# A helical minibinder against an acylphosphatase

The target is an acylphosphatase from unclassified Candidatus Riflebacteria, or possibly one domain of it: MAENELIRIRLLVRGRVQGVGFRRFVWRVAQSLPIGGWVKNQPEGSVEIEACGAIGHIGHFISDVRAGSFLSRVDEIEELRREKLNQMPDAVFEIR

The starting binder has 84 residues: SKERIKIVIEHLEKLIKTVKDKKLKKIFEKILKVFKKIYKGDSGETKKLIKEAKDLLDEAKKLAKNDKQYREKAMAIKDVLYDN

Predicted starting complex, target first:
């Protein structure tokens, strides 16, 4: 039931996540899933992510992002907001 | 910045100590040398050194074959080169 539902989620990732290739790692995770959105560095050292897709795919995306890459350390992922979508946006996943 | 390159160097030094395959170890040692040159900051050569590092990291991925952990570590190191 909820696994098929389309959502847009906004996340804030804290840890050693800037300057270590983390945005490209997030982008690579997104390429393996039918999700769109973006990833962006924030001035205070965190990384902000928007992800759009089926709840099941978003769950896999978050799990992989939480595990992090070799050089990164993900300390916390905060959900900033979530909203239902009626249709998948015509979007790719991009690094901002 | 030099801080991101320093992080790569530190992780590479630790990684190399764990590698048992002799060919893979030699490739990571070459990569470490290139990152150390980038860290010294001879800016006239930085583009060439980045290309060399990317090529060596691709070779490391091939040598890792089905050893997923070393393949993923090579990919993560290569990702740093795209942040700049």
């Amino acid at each position: 039931m909820a696994e098929n539902e389309l959502i847009r989620i906004r996340l804030l990732v804290r840890g050693r996540v800037q300057g270590v290739g983390f945005r490209r790692f997030v982008w690579r995770v997104a390429q393996s899933l039918p999700i769109g959105g973006w990833v962006k560095n924030q001035p205070e050292g965190s990384v902000e992510i928007e992800a759009c897709g089926a709840i099941g795919h978003i769950g896999h995306f978050i799990s992989d992002v939480r595990a992090g890459s070799f050089l990164s350390r993900v300390d916390e992922i905060e959900e900033l907001r979530r909203e239902k979508l009626n249709q998948m946006p015509d979007a790719v996943f991009e690094i901002r | 910045s030099k801080e991101r390159i320093k992080i790569v160097i530190e992780h590479l030094e630790k990684l190399i100590k764990t590698v048992k395959d002799k060919k893979l170890k030699k490739i990571f040692e070459k990569i470490l040398k290139v990152f150390k040159k980038i860290y010294k900051g001879d800016s006239g050569e930085t583009k060439k050194l980045i290309k060399e590092a990317k090529d060596l990291l691709d070779e490391a991925k091939k040598l890792a074959k089905n050893d997923k952990q070393y393949r993923e570590k090579a990919m993560a190191i290569k990702d740093v080169l795209y942040d700049n």

The site on the target includes the loop residues Q18 to G21, a helix carrying R23, R24 and R28, the strand residue R16, and a second loop bearing F70 and L71. The binder meets it with helices 1 and 4. All structures and effects described here are computed, and none has been confirmed by experiment.

Each mutant is made from, and compared with, the best design so far, called the template. Edits always refer to binder residues.

## Where helices 1 and 4 meet the target

R4L is predicted to weaken binding greatly. In the template, R4 of helix 1 rests against target G19. With leucine there, the binder cannot be placed reliably, so there are no new contacts to explain the loss.

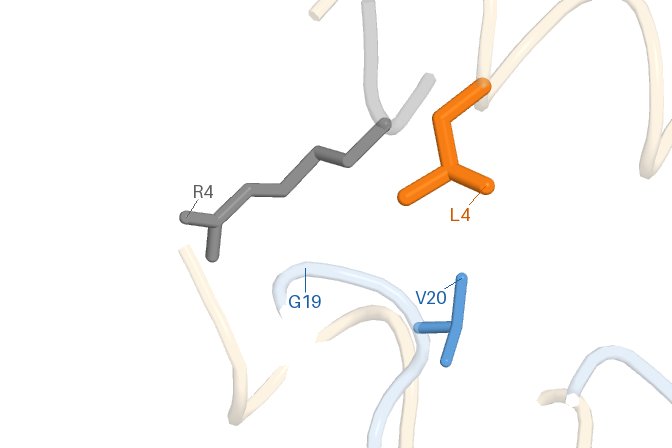
R4L near target G19 and V20, with the old side chain in gray, the new one in orange and target residues in blue. The close-ups each come from a single predicted structure, whose polar contacts are dashed; the text goes by what most predictions agree on, which may be fewer bonds.

The H11L/A76L form of the binder is expected to grip the target far less tightly. H11 in helix 1 lies against target F70 and L71, and A76 in helix 4 also touches F70. The mutant has no dependable binding position. Leucine is hydrophobic enough for this patch, so shape may be the problem, at either position.

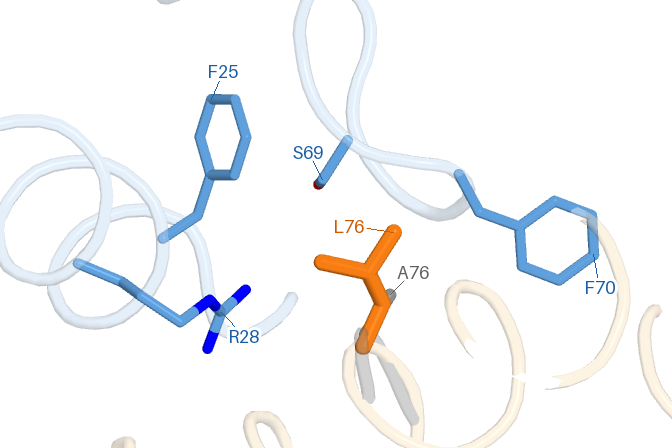
A76L with target F25, R28, S69 and F70.

Against the target, H11Y/Y82L makes for a worse binder in the prediction. Y11 keeps target L71 but loses F70, while L82 touches target R24 as the tyrosine did. Binder I77 also leaves F70, and D83 loses its hydrogen bond to the backbone of target G21. The larger ring at 11 may shift the fit, although Y82L could contribute.

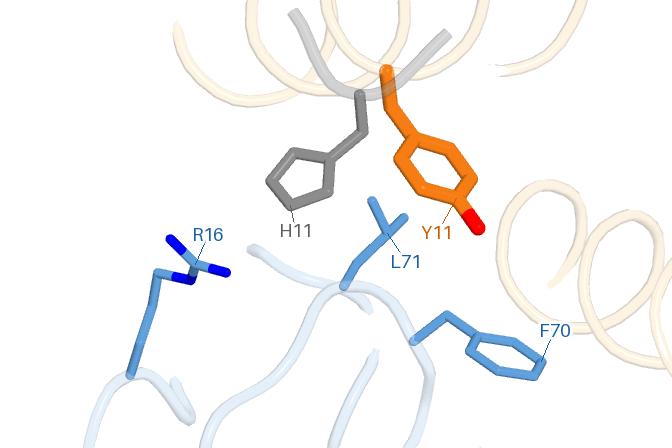
H11Y with target R16, F70 and L71.

Compared with the template, I7A/D79N is predicted to be far weaker. I7 covers target V20, while D79 lies against target G21 and R24 and forms salt bridges with R24 and R28. The mutant's placement is uncertain. One edit removes hydrophobic surface and the other a complementary charge, and either could be costly.

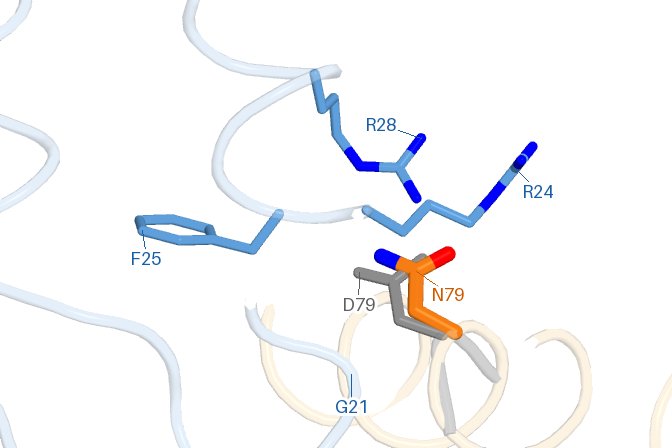
D79N, with the mutant laid onto the template's pose, beside target G21, R24, F25 and R28.

## Helix 3 and the contacts with the target's loops

K61M/K62N improves predicted binding. Both positions lie in helix 3 and make no lasting contact with the target before or after, so the contacts do not explain the gain. Removing two positive charges might suit an arginine-rich site at long range. This mutant becomes the template.

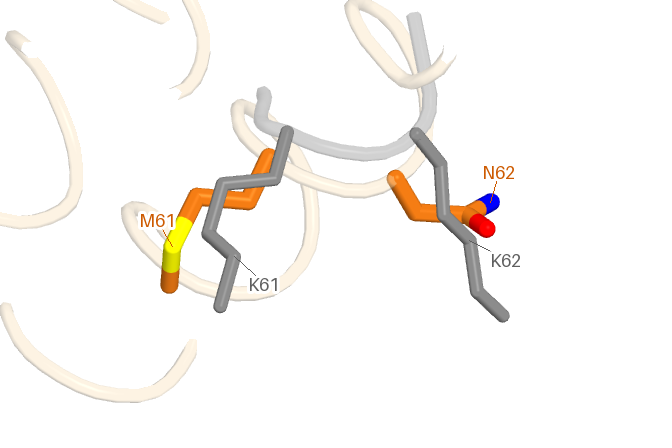
K61M/K62N, with no target residue close enough to be drawn.

The R4I/E10D form is expected to grip the target more tightly. I4 touches target G19 as the arginine did, and position 10 stays clear of the target. Two hydrogen bonds appear at the binder's C-terminus, from D83 to the backbone of target V20 and from N84 to that of G19. Isoleucine may help this end settle against the loop, but the contrast with R4L argues against hydrophobicity alone, and E10D may share the credit. Both edits are carried forward.

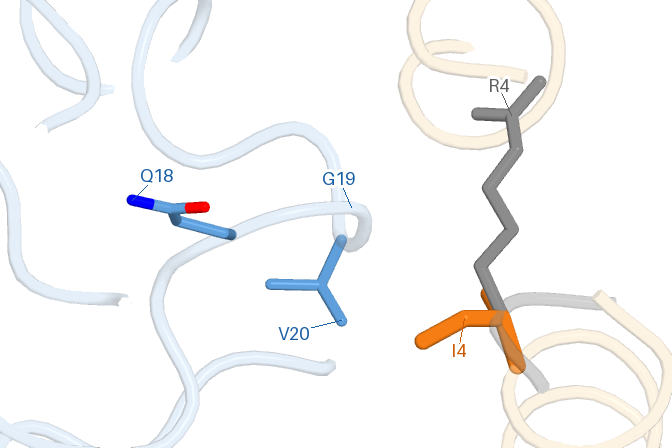
R4I with target Q18, G19 and V20.

A76Y/I77Y makes for a far worse binder, by prediction. Both original side chains lie against target F70. Y76 reaches target S69 as well as F70, but Y77 only grazes F70. In helix 1, I4, I7 and H11 lose their respective contacts with target G19, R16 and L71. Two bulky rings probably push the binder out of its seat.

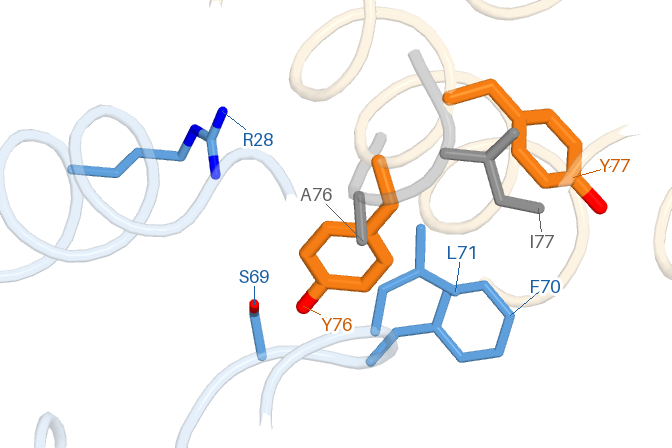
A76Y/I77Y with target R28, S69, F70 and L71.

Next to the template, I4T/M75F is computed to be much weaker. T4 keeps the contact with target G19 and adds a hydrogen bond to its backbone, while F75 replaces methionine against target R28. However, I7 loses target R16, and D83 loses both its contact with G19 and its hydrogen bond to target V20. The new bond apparently does not offset the disturbance, whichever edit causes it.

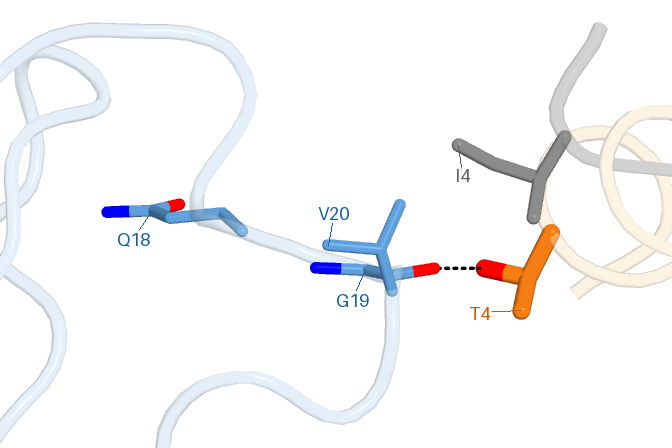
I4T with target Q18, G19 and V20.

I50V has essentially no effect on predicted binding. Neither side chain at this helix 3 position holds a contact with the target, and trimming one carbon there seems to be tolerated. The template keeps I50.

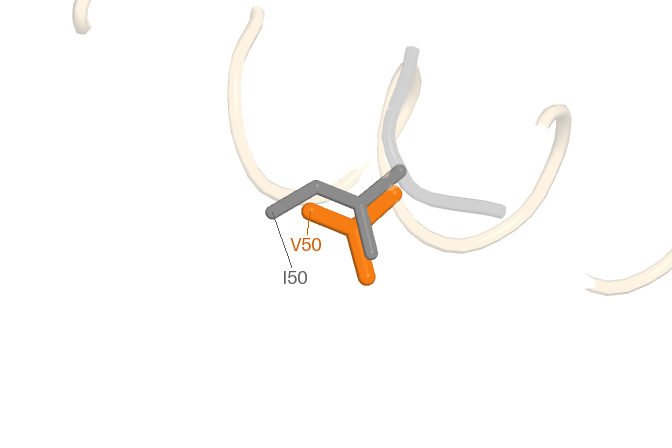
I50V, with no target residue near enough to be shown.

The I4R/Y82F form is predicted to grip the target less tightly. R4 still touches target G19, and F82, lacking only the hydroxyl, still lies against target R24. The losses match those of I4T/M75F: I7 leaves target R16, and D83 gives up G19 and its hydrogen bond to V20. Since both mutants replace I4, isoleucine probably supports these contacts, although neither tests it alone.

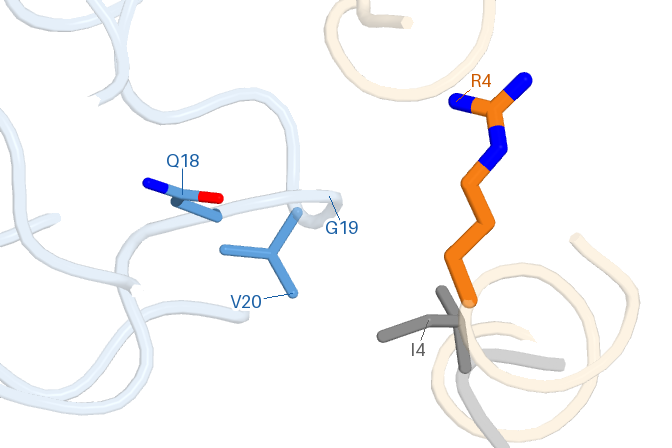
I4R with target Q18, G19 and V20.

## Helix 4 and the target's arginines

Against the target, M75Q makes for a better binder in the model. Glutamine lies against target R28 just as methionine does, so the contacts show no clear cause. A flexible, neutral amide may be a more comfortable neighbor for the charged arginine. Q75 joins the template.

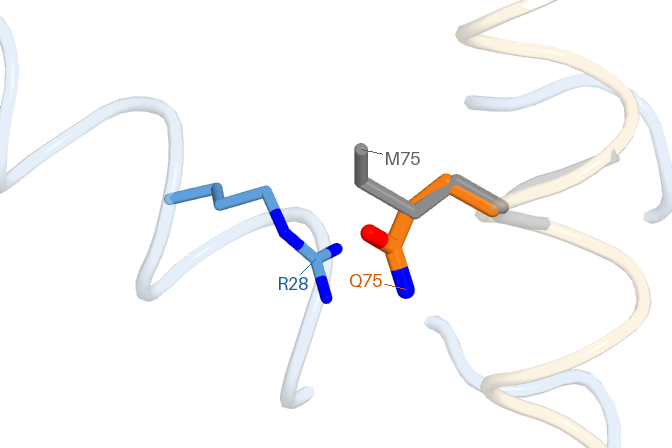
M75Q with target R28.

Relative to this template, Q75H/I77L is predicted to be far weaker. H75 still touches target R28, and L77 still touches target F70, leaving the large drop unexplained by the contacts. A rigid ring at 75 or a shifted branch point at 77 may fit less closely.

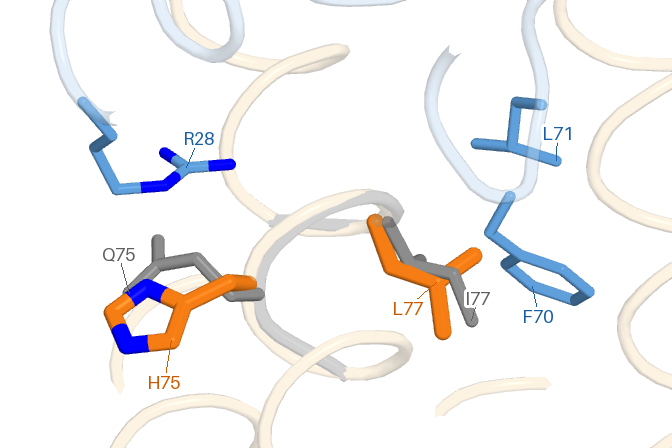
Q75H/I77L with target R28, F70 and L71.

D79R sharply weakens predicted binding. The template's aspartate forms a salt bridge with target R28. Arginine keeps the contacts with target G21 and R24 but puts a positive charge close to both R24 and R28. Binder I4, L15 and Q75 also lose target G19, F70 and R28, respectively. For this single edit, attraction turned into repulsion is the likely cause.

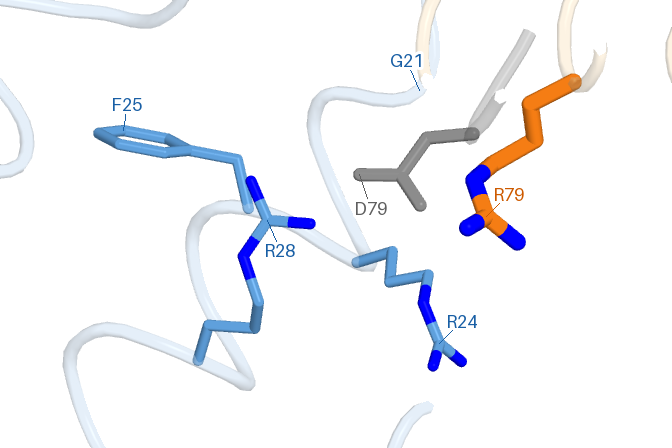
D79R with target G21, R24, F25 and R28.

The Q75D/D83N form is expected to grip the target much less tightly. D75 gains salt bridges with target R24 and R28, but D79 loses its own to R28. D83 had touched target G19, hydrogen-bonded to the backbone of V20 and G21, and paired with R23, whereas N83 merely brushes R23. Binder L15 and Y82 also leave target F70 and R24. The new acid may simply compete with D79, while the amide seems a poor substitute for a carboxylate that serves both backbone and arginine.

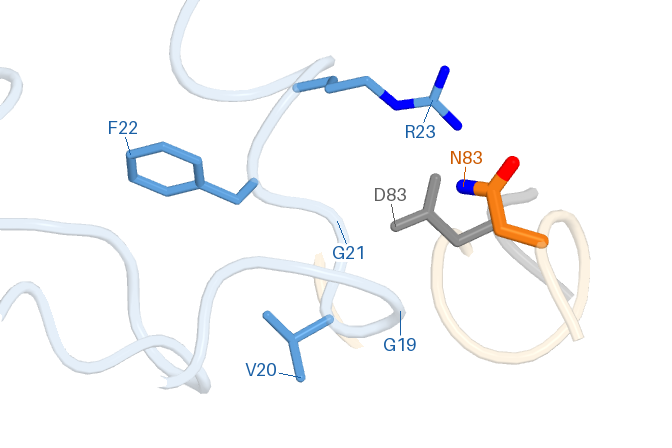
D83N with target G19, V20, G21, F22 and R23.

D79N/V80A makes for a far worse predicted binder. N79 stays against target G21 and R24 but has no salt bridge with R28. A80 still reaches target V20, with less surface than valine offers. The lost charge fits the other results at 79, although the smaller side chain at 80 may also matter.

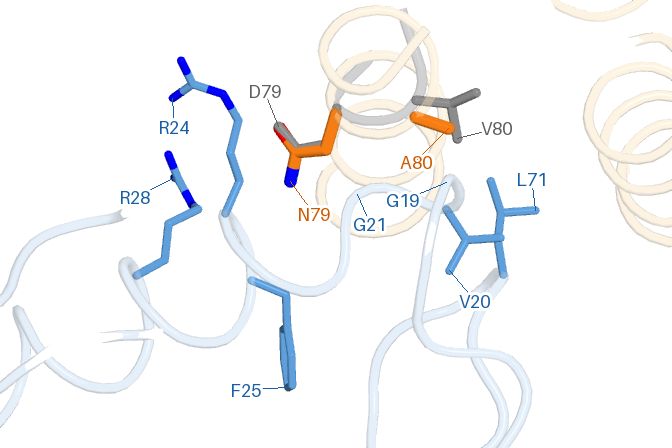
D79N/V80A with target G19, V20, G21, R24, F25, R28 and L71.

## The patch around target V20, F70 and L71

Set against the template, V80I/Y82P is computed to be far weaker. I80 adds target L71 to the contact with V20, but P82 gives up target R24, which now bonds with the backbone of D79 and forms a salt bridge with D83. Binder I4 moves from target G19 to V20, I7 loses R16, and D79 loses G21. Proline, which lacks a backbone NH, may distort the end of helix 4, and the larger I80 may add to the shift.

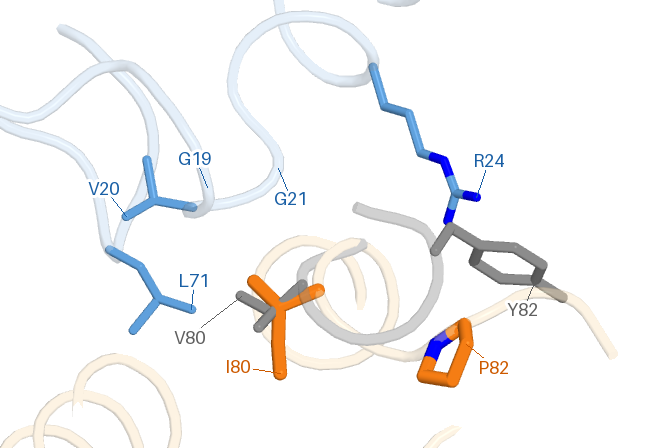
V80I/Y82P with target G19, V20, G21, R24 and L71.

H11W/I77R is predicted to weaken binding severely. In the template, both positions meet target F70, and H11 also meets L71. The mutant finds no reliable placement. A much larger ring and a buried charge are each plausible ways to spoil this hydrophobic contact.

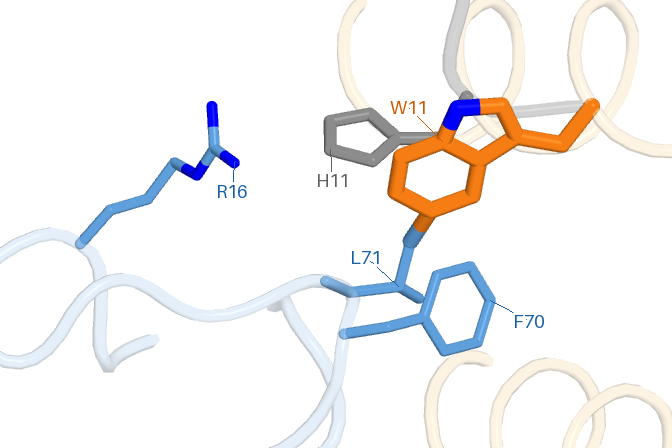
H11W with target R16, F70 and L71.

The H11F/V80I form is expected to grip the target far less tightly. F11 keeps target F70 and L71, and I80 again reaches L71 as well as V20, but binder L15 and I77 both lose F70. Two enlarged side chains meeting at L71 may hold their neighbors away from the target.

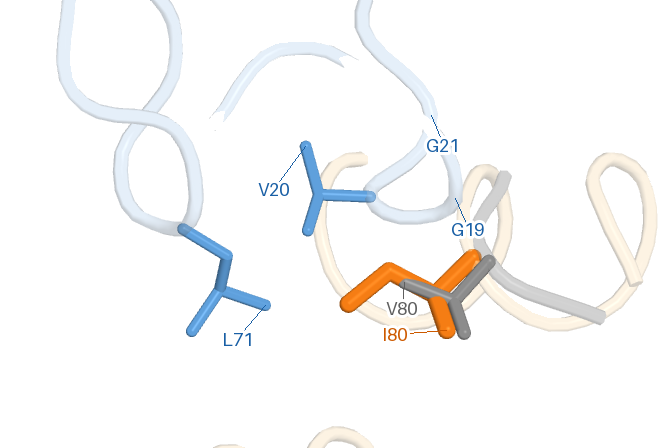
V80I with target G19, V20, G21 and L71.

## What the target wants

The best design overall is R4I/E10D/K61M/K62N/M75Q, which is predicted to bind far better than the start and has a confidently modelled interface: SKEIIKIVIDHLEKLIKTVKDKKLKKIFEKILKVFKKIYKGDSGETKKLIKEAKDLLDEAMNLAKNDKQYREKAQAIKDVLYDN

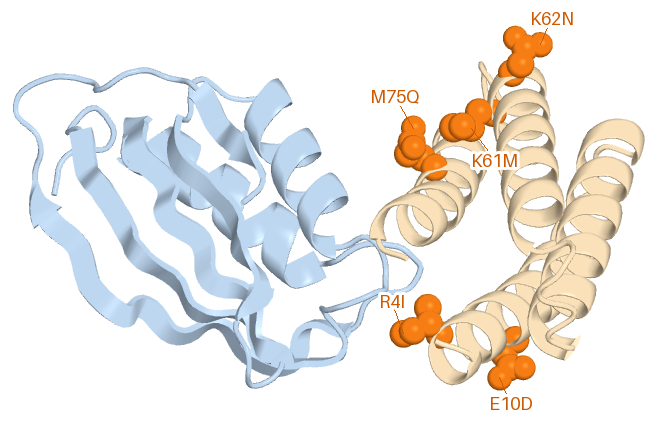
The final complex, with the target in pale blue, the binder in pale orange and the side chains that differ from the start as orange spheres.

The predictions favor two well-placed acids on helix 4: D79 facing target R24 and R28, and D83 engaging target R23 and the backbone of V20 and G21. Beside them, they favor a neutral, flexible glutamine at 75 against R28 and tyrosine at 82 against R24. At the target's G19 loop, I4 appears preferable, together with a hydrogen bond from N84, while binder I7 reaches target R16.

Around target F70, the predictions favor the existing fit of H11, L15, K73, A76 and I77, with V80 against target V20. Every mutant that enlarges 11, 76, 77 or 80 fares worse, though these edits all come in pairs, so individual blame is uncertain. The predictions argue against added bulk on this patch, a positive charge at 79, amides in place of the two acids, and proline at the end of helix 4. An extra hydrogen bond or salt bridge does not appear to pay when established contacts are lost along with it.